The target is a PadR family transcriptional regulator from an unclassified member of Candidatus Bathyarchaeota; proteins of this family bind DNA and control transcription. The binder is a 90-residue, mostly helical minibinder.

Target sequence: MLSDDCDIGDDLRRRLYRAFLDVFLLRLIDEEPRWGYRLMEILRDRYGLRVGPPVLYPLLSSLERRGMVEGFDVHVGGRRRKVYQLTSRGRAYMRRFREVVREALDL

Starting design: MSNKKELLKEVEIEVYNIYQYADWDDEESREEAKEEAAEFLKEKLKEYGINKDEEKIYLMISLFEEAFGLDVSEEEAEKFEKKLLELLNE

In silico complex, binder last:
């Protein structure tokens, strides 16, 4: 048997993260309020995903319009930064996602 | 002075921040963000004693935008950084 099981796991993980990027963003924001650049850093450093503004920002805007997150400005060194925090609706959405996955996989 | 990688990192952070406020469904809004990013880059370069003409400034911003792409590999990211460093040294 080849010792490529970690390569298979990495492929599956990347596919999962891309398919449900919105849910994983909500999870990162649930850990603590975060701004867009920090979310991109975490996706890259923790998950090996290079997701830039043309994908990330429309997705965050969509989550905000749907009431899953709230954006607010924080001023750091005279420059504004839009920070997102999770709403109760966003937490409910993540709970429902976990239930759907558990049911689908008979866990 | 010779810390051009730190310069590029500072530019990246603020360019991404500027673009976070753009309406990505609106071409005019994206163009306004690009202009703001270009002005930021121009002023930041002046702090490092670097002067580039407007065409070079916009070329550098375009390279940051190309690095924004989906699924850009580490090799591609290194190529964009190398091109940016080359432009700084011209």
């Amino acid at each position: 048997m080849l010792s490529d099981d970690c390569d298979i796991g990495d492929d599956l993980r990347r596919r999962l993260y891309r398919a449900f990027l919105d849910v994983f963003l909500l999870r990162l924001i649930d850990e603590e309020p975060r701004w867009g650049y920090r979310l991109m850093e975490i996706l890259r450093d923790r998950y090996g995903l290079r997701v830039g503004p043309p994908v990330l920002y429309p997705l965050l805007s969509s989550l905000e319009r749907r009431g899953m997150v709230e954006g607010f400005d924080v001023h750091v060194g005279g420059r504004r930064r839009k920070v997102y925090q999770l709403t109760s609706r966003g937490r409910a959405y993540m709970r429902r996602f976990r239930e759907v996955v558990r049911e689908a996989l008979d866990l | 002075m010779s810390n051009k990688k730190e310069l590029l990192k500072e530019v990246e952070i603020e360019v991404y921040n500027i673009y976070q406020y753009a309406d990505w469904d609106d071409e005019e809004s994206r163009e306004e963000a690009k202009e703001e990013a270009a002005e930021f880059l121009k002023e930041k370069l002046k702090e490092y004693g670097i002067n580039k003409d407007e065409e070079k400034i916009y070329l550098m911003i375009s390279l940051f935008e190309e690095a924004f792409g989906l699924d850009v590999s580490e090799e591609e990211a290194e190529k964009f950084e190398k091109k940016l460093l080359e432009l700084l040294n011209e």

Helix 1 of the binder supplied most of the interface. Its middle, with Y16, Y19 and Q20, lay over a largely nonpolar target surface that included Y37, M40, P53 and Y57. Nearby, W24 covered P53, P54, Y57 and P58. Along one edge, E14 and Y21 met a strongly basic target strand, R79 to K82. At the other end, F68, L70 and D71 lay near R18 and the target loop from L49 to G52.

Both the structures and the verdicts here are computed: a score from a structure prediction model, not a laboratory assay, settles each outcome. Whether any of these designs really binds is unknown. Each variant is compared with the template, meaning the best design up to that point.

### Variant 1: Q20W and D71W

The template was the starting design. Its Q20, on helix 1, hydrogen-bonded to the backbone of target G36 and K82 and packed against Y57 and K82. D71, in a loop, formed a salt bridge with target R18 and a backbone-to-backbone hydrogen bond with R50.

Against the template, Q20W with D71W was predicted to leave a much poorer binder, so the template stayed. The model did not settle on a reliable placement, so no new contacts can be read. One plausible reason is that tryptophan at 71 removed the negative charge facing R18.

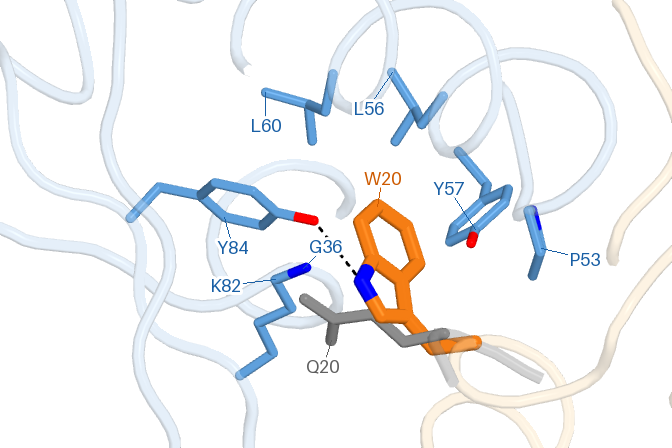
Q20W in close-up, with the old side chain in gray, the new one in orange and target residues, including G36, Y57, K82 and Y84, in blue. Only one of the repeated predictions is pictured each time, with dashes for its possible hydrogen bonds; a bond that most other predictions lack is treated as absent in the text.

### Variant 2: Y16F, Q20L and S73G

Y16 packed on target Y37, M40 and P53, while its backbone hydrogen-bonded to Y57. Q20 made the polar and packing contacts described above, and S73, in a loop, only grazed R50.

Judged against the template, this variant's modelled hold on the target was looser, and the template was kept. F16 still packed on Y37, M40 and P53, and also reached G36, G52 and L56. L20 packed on G36, L56 and Y57, but leucine cannot make glutamine's side-chain hydrogen bonds, a likely cost. D71 also lost its salt bridge with R18.

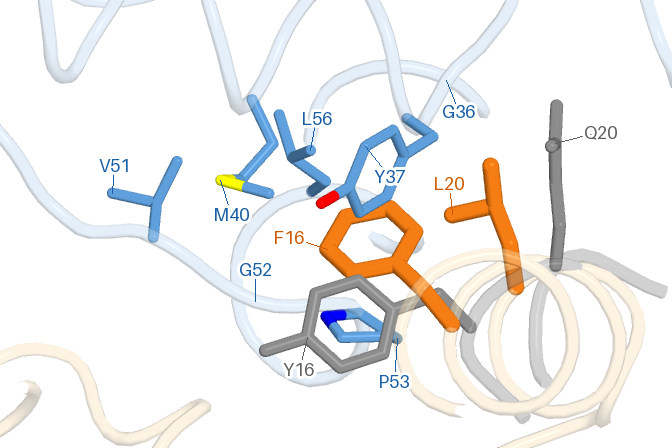
Y16F and Q20L beside target residues G36, Y37, M40, P53 and L56.

### Variant 3: W24V and F68W

W24 sat in the loop after helix 1 and packed on target P53, P54, Y57 and P58. F68, at helix 3, packed on P53 and P54 and shared a backbone-to-backbone hydrogen bond with G52.

The predicted affinity of this pair trailed that of the template, which remained in place. V24 made no lasting contact with the target, and W68 had only marginal contact with P53 and P54. Valine is probably too small to replace tryptophan's broad cover over the prolines, though the two replacements cannot be separated.

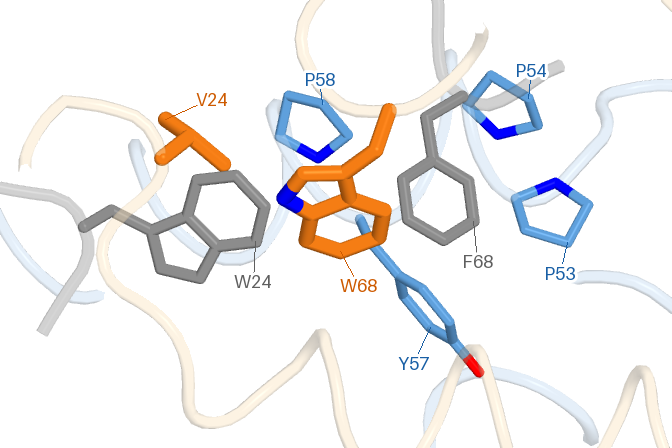
W24V and F68W near target residues P53, P54, Y57 and P58, with the old binder laid onto the new pose.

### Variant 4: E14D and F68I

E14, on helix 1, packed on target R79 and formed a salt bridge with it. F68 had the proline and G52 contacts just described.

The E14D and F68I replacements were predicted to reduce affinity for the target, and neither was carried forward. D14 still packed on R79, but without the salt bridge. I68 packed on P53 alone and lost the hydrogen bond with G52. Aspartate carries the same charge as glutamate on a shorter side chain, which may explain the missing salt bridge.

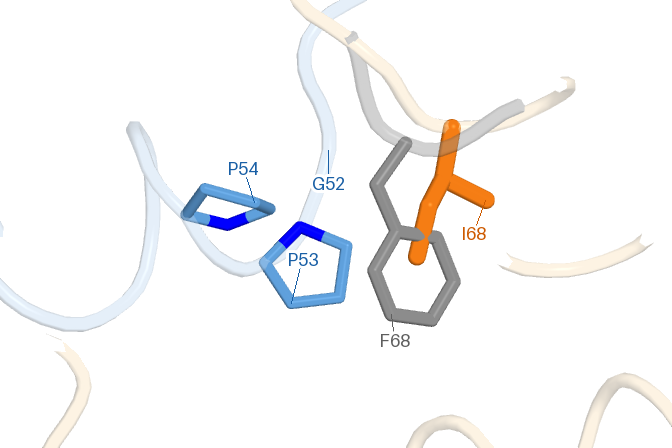
F68I beside target residues G52, P53 and P54.

### Variant 5: Y16F and G69Q

Y16 packed on target Y37, M40 and P53, with its backbone hydrogen-bonded to Y57. G69, in the loop after helix 3, scarcely met R50.

Relative to the template, Y16F with G69Q probably bound better, according to the prediction. Both replacements were carried into a new template. F16 kept every contact listed for Y16, and Q69 still scarcely met R50. Since the tyrosine's hydroxyl had no recorded partner, losing it may have spared the cost of burying a polar group. G69Q may also have contributed.

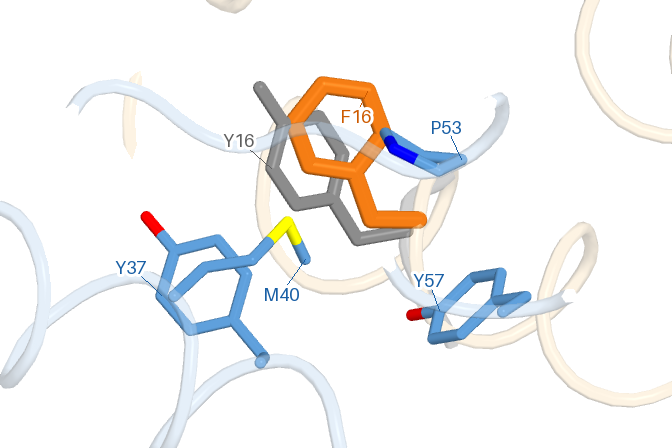
Y16F over target residues Y37, M40, P53 and Y57.

### Variant 6: E14F and E74L

In the new template, E14 formed salt bridges with target R79 and R81. E74, on helix 4, formed one with R50.

Against the template, E14F with E74L was predicted to leave a poorer binder, and the template stood. F14 packed on R79 and L74 on R44, so both positions still touched the target, but neither kept its salt bridge. Replacing two negative charges with nonpolar groups beside arginines is the likely reason.

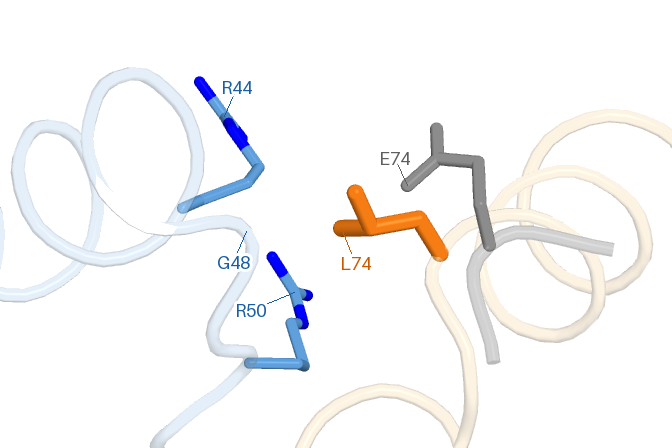
E74L near target residues R44, G48 and R50.

### Variant 7: F16L and F68M

F16 packed on target Y37, M40 and P53, with its backbone bonded to Y57. F68 now packed on M40 and V51, keeping its backbone-to-backbone hydrogen bond with G52.

Judged against the template, the variant's computed hold was looser, so both phenylalanines stayed. L16 kept the same listed contacts, and M68 kept the G52 bond while packing on P53. Leucine lacks an aromatic ring to set against the target's tyrosines, which may matter even where the contact list does not change.

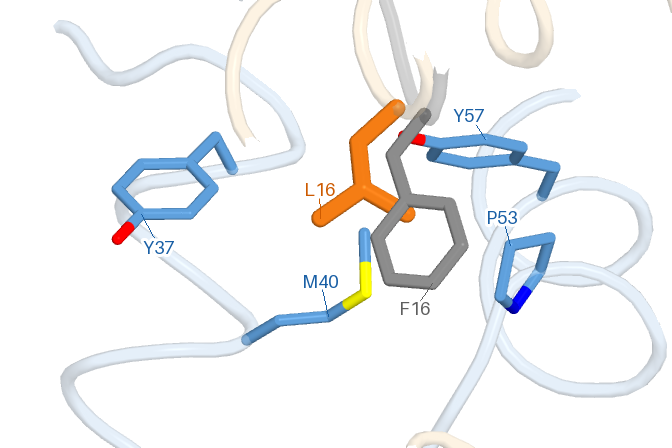
F16L over target residues Y37, M40, P53 and Y57.

### Variant 8: Q20E and Y21M

Q20 hydrogen-bonded to the backbone of target G36 and K82 and packed on Y57 and K82. Y21, its neighbor on helix 1, hydrogen-bonded to D73 and to the backbone of K82, and packed on D73, R80 and K82.

The predicted affinity of this pair trailed that of the template, which was retained. E20 packed on Y57 and Y84 and hydrogen-bonded to Y84, but lost both backbone partners. M21 packed only on R80. Methionine has neither tyrosine's ring nor its hydroxyl, a probable source of the lost contact.

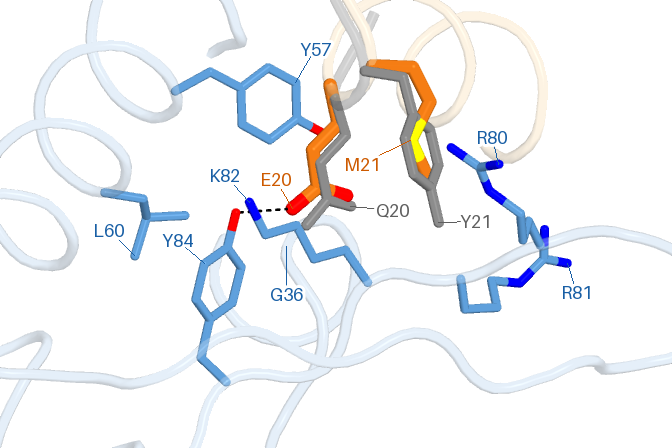
Q20E and Y21M near target residues Y57, R80, K82 and Y84.

### Variant 9: E12A and Q20S

E12, on helix 1, packed on and hydrogen-bonded to target Y37. Q20 kept its contacts with G36, Y57 and K82.

The E12A and Q20S replacements were predicted to be about neutral for affinity, so the template did not change. A12 just brushed Y37, and S20 packed on Y57 without the backbone hydrogen bonds. F16 gained packing on G36, G52 and L56, which may have offset those losses.

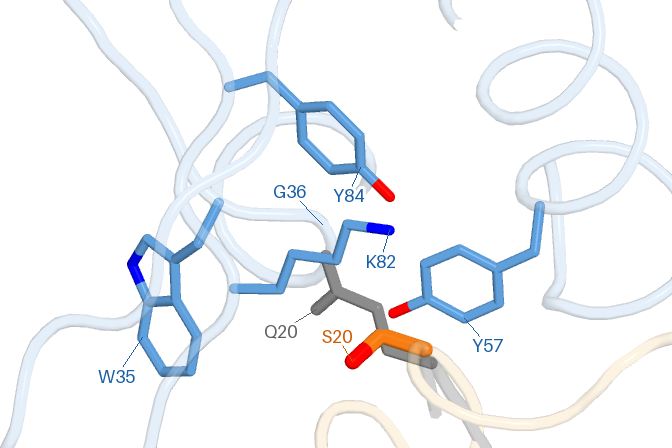
Q20S near target residues G36, Y57, K82 and Y84.

### Variant 10: E31Q, F68N and V72N

E31, on helix 2, had no lasting contact with the target. F68 packed on target M40 and V51 and shared a backbone-to-backbone hydrogen bond with G52. V72, in a loop, had only slight contact with R50.

Relative to the template, this trio probably bound better, according to the prediction, and all three replacements joined the template. N68 kept the G52 bond but lost the packing, while positions 31 and 72 touched the target no more than before. The contacts do not explain the gain, and it cannot be assigned to any one replacement.

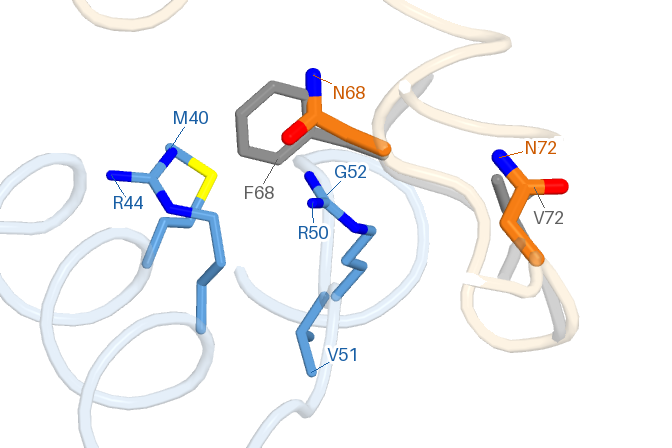
F68N and V72N near target residues M40, R50, V51 and G52.

### Variant 11: E14R and W24V

E14 packed on target R79 and formed salt bridges with R79 and R81. W24 packed on P53, P54, Y57 and P58.

Against the template, E14R with W24V was predicted to leave a much poorer binder, and neither was kept. The whole binder shifted on the target. R14 lay against R79 with like charges close together, and V24 again found no lasting contact. Repulsion between the two arginines probably contributed, alongside the loss of the tryptophan.

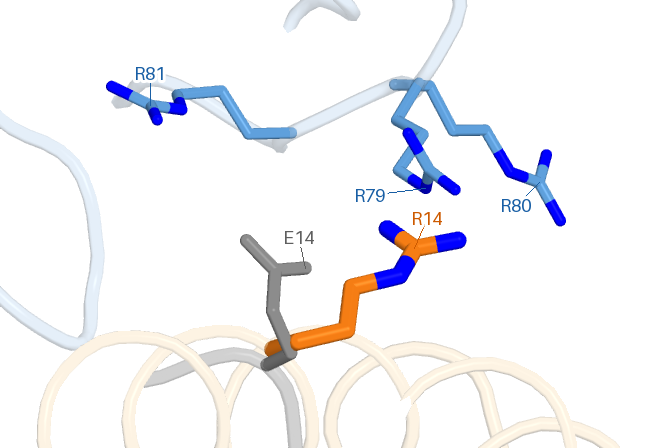
E14R beside target residues R79, R80 and R81.

### Variant 12: F16H, Q20D and F40D

F16 packed on target Y37, M40 and P53, with its backbone bonded to Y57. Q20 packed on Y57 and K82 and hydrogen-bonded to the backbone of K82. F40, on helix 2, lightly touched R79.

Judged against the template, the variant's modelled hold was far looser, and the template remained. H16 kept the packing and gained a hydrogen bond to Y57, D20 hydrogen-bonded to Y84, and D40 formed a salt bridge with R79. New polar contacts evidently did not rescue the prediction; placing a polar ring on a nonpolar surface may have been costly.

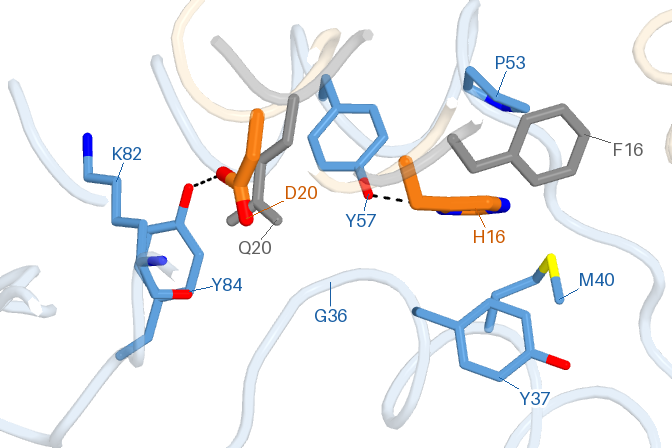
F16H and Q20D near target residues Y37, M40, P53, Y57 and Y84.

### Variant 13: I13V and F16L

I13, on helix 1, packed on target W35 and Y37. F16 packed on Y37, M40 and P53, with its backbone bonded to Y57.

The predicted affinity of this pair trailed that of the template by a wide margin, so neither replacement was adopted. V13 and L16 kept all the contacts listed for their predecessors, although E12 lost its hydrogen bond to Y37 and E81 its salt bridge with R50. Both new side chains are smaller, so they may have filled the surface less well.

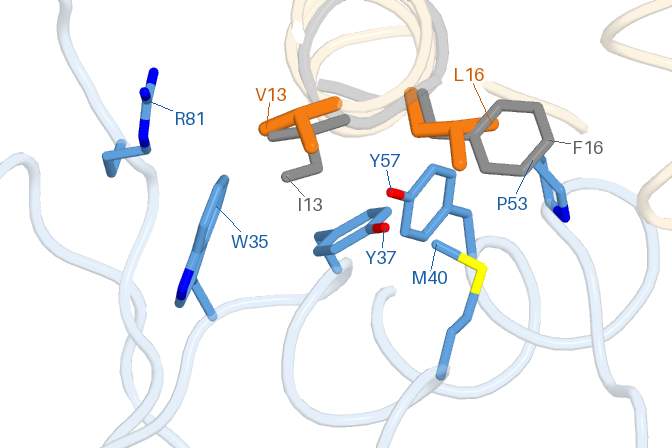
I13V and F16L near target residues W35, Y37, M40, P53 and Y57.

### Variant 14: Y21M and E81D

Y21 hydrogen-bonded to target D73 and to the backbone of K82, and packed on D73, R80 and K82. E81, on helix 4, formed a salt bridge with R50.

The Y21M and E81D replacements were predicted to reduce affinity sharply, and the template was unchanged. D81 kept the salt bridge, whereas M21 made only faint contact with R80 and K82. The loss of tyrosine's aromatic ring and hydroxyl is therefore the likelier cause, though the pair was not tested separately.

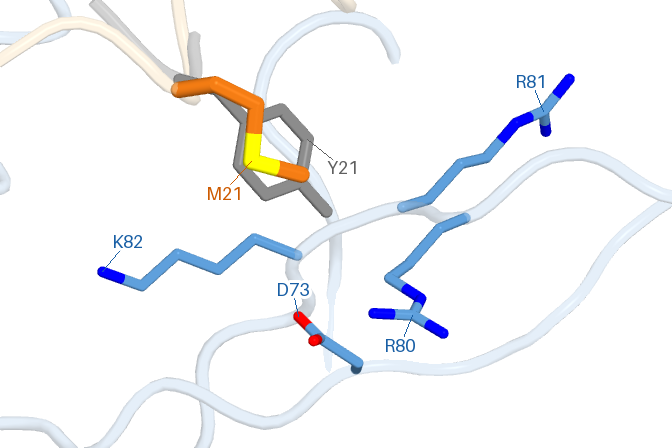
Y21M beside target residues D73, R80, R81 and K82.

### Variant 15: Y21F, W24L and L70R

Y21 made the contacts just described, and W24 covered target P53, P54, Y57 and P58. L70, in a loop, packed on R18 and L49, and its backbone hydrogen-bonded to R18 and to the backbone of R50.

Relative to the template, this trio probably bound much worse, according to the prediction, and none of it was kept. The binder shifted on the target. F21 packed on R80, R81 and K82, but L24 had no lasting contact and R70 barely reached G52, P53 and P54. Bringing a positive charge toward a region containing R18 and R50 was probably unfavorable.

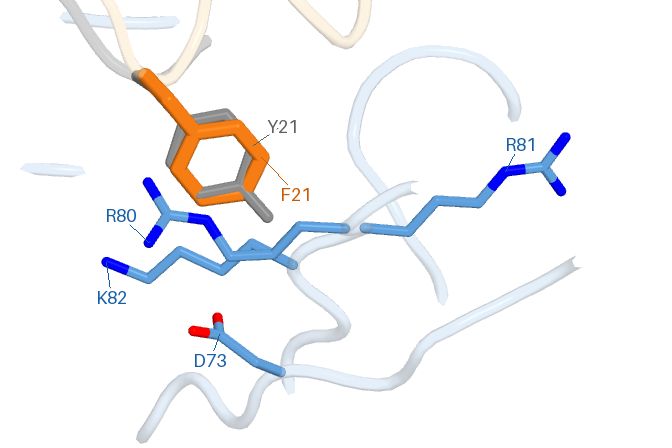
Y21F beside target residues D73, R80, R81 and K82.

### Variant 16: Y19I, Y21L and Q69E

Y19, on helix 1, packed on target P53 and Y57. Y21 kept its contacts with D73, R80 and K82, and Q69 had slight contact with R50.

Against the template, this trio was predicted to leave a poorer binder, and the template held. I19 and E69 had no lasting contact, while L21 packed on R80 and K82. W24 also lost its packing on P53 and P54. Two aromatic rings had been replaced by smaller aliphatic groups, a likely part of the loss.

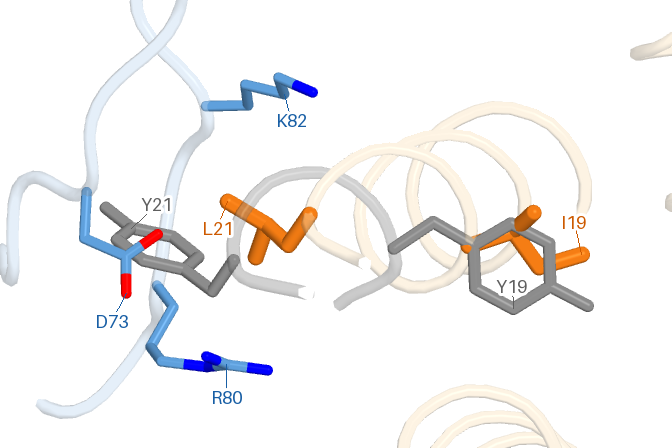
Y19I and Y21L near target residues D73, R80 and K82, with the old binder laid onto the new pose.

### Variant 17: K5E and Y21F

K5, near the start of helix 1, had no lasting contact with the target. Y21 hydrogen-bonded to target D73 and to the backbone of K82, and packed on D73, R80 and K82.

Judged against the template, the variant's predicted hold was firmer, and both replacements entered the template. E5 still touched nothing lasting. F21 gave up the hydrogen bonds and packed on R80, R81 and K82. An aromatic ring can pack well against positively charged side chains, which may have outweighed the lost hydroxyl, but a contribution from K5E cannot be excluded.

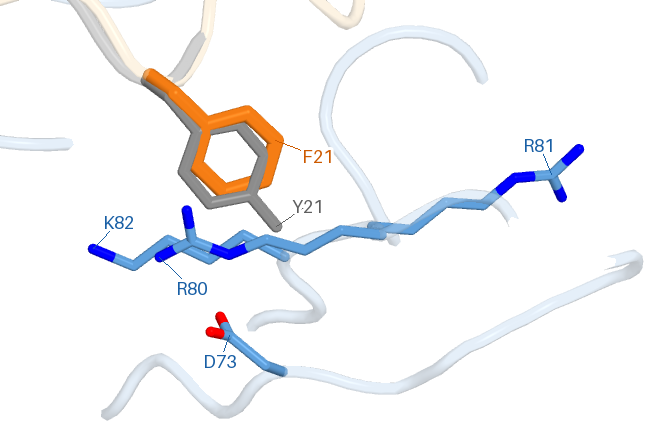
Y21F beside target residues D73, R80, R81 and K82.

### Variant 18: E14W and A77E

E14 packed on target R79 and formed a salt bridge with it. A77, on helix 4, packed on R50.

The predicted affinity of this pair trailed that of the template by a wide margin, and the template stayed. W14 packed on R79 without a salt bridge, though E10 formed one instead. E77 gained a salt bridge with R50 while E81 lost its own. Losing the negative charge at position 14 probably hurt, since the charge gained at 77 largely duplicated one already present.

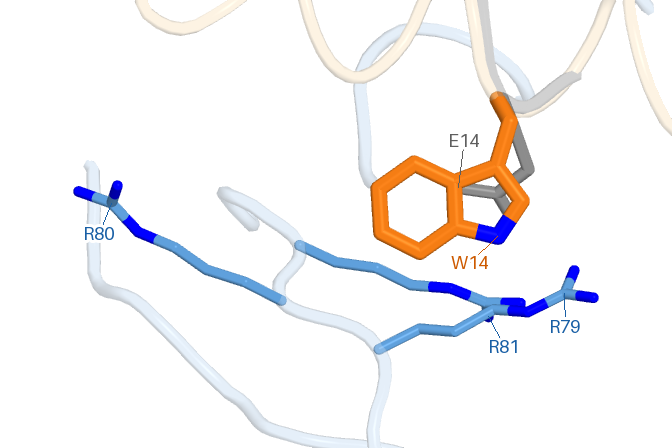
E14W beside target residues R79, R80 and R81.

### The final design

The best design overall was the template from variant 17. It carried K5E, Y16F, Y21F, E31Q, F68N, G69Q and V72N, and was predicted to bind far better than the starting design.

Final design: MSNKEELLKEVEIEVFNIYQFADWDDEESRQEAKEEAAEFLKEKLKEYGINKDEEKIYLMISLFEEANQLDNSEEEAEKFEKKLLELLNE

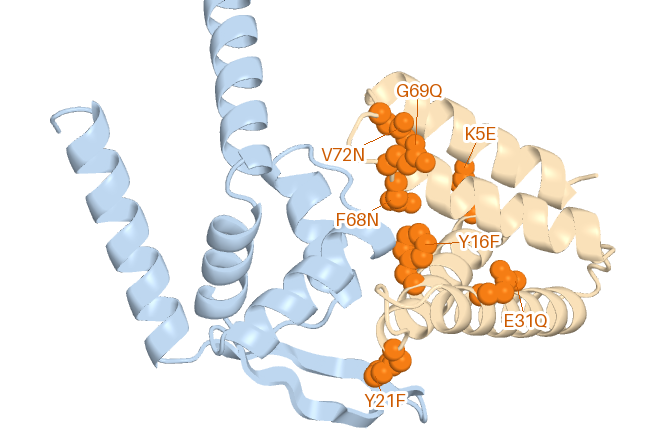
The whole final complex, with the target in pale blue, the binder in pale orange and the side chains that differ from the start shown as orange spheres.

### What this target wants from a binder

The predictions favored a binder whose first helix set aromatic side chains against the target's nonpolar surface. At position 16, phenylalanine suited Y37, M40 and P53; variants with leucine or histidine there fared worse, always alongside other replacements. W24 covered P53, P54, Y57 and P58, and every variant with valine or leucine there lost that contact and scored worse. Y19 probably helped too, though it was tested only once, in a trio.

The basic strand called for two kinds of side chain. Position 14 favored glutamate, whose charge and length suited R79; aspartate, phenylalanine, arginine and tryptophan all appeared in poorer variants. Position 21 favored an aromatic ring over R80, R81 and K82, with phenylalanine in the best design and methionine or leucine only in poorer ones.

Q20 was best left alone: serine was tolerated alongside E12A, while tryptophan, leucine, glutamate and aspartate came in losing combinations. Around R18 and R50, acidic side chains at 71, 74 and 81 fitted the charge, but adding another at 77 brought no predicted benefit. Position 68 did not need a large nonpolar group, since asparagine appeared in an improved variant.

The main things to avoid are positive charge facing the target's arginines, small side chains in place of W24, and the assumption that more contacts mean a better binder. Several variants gained contacts and were still predicted to bind worse.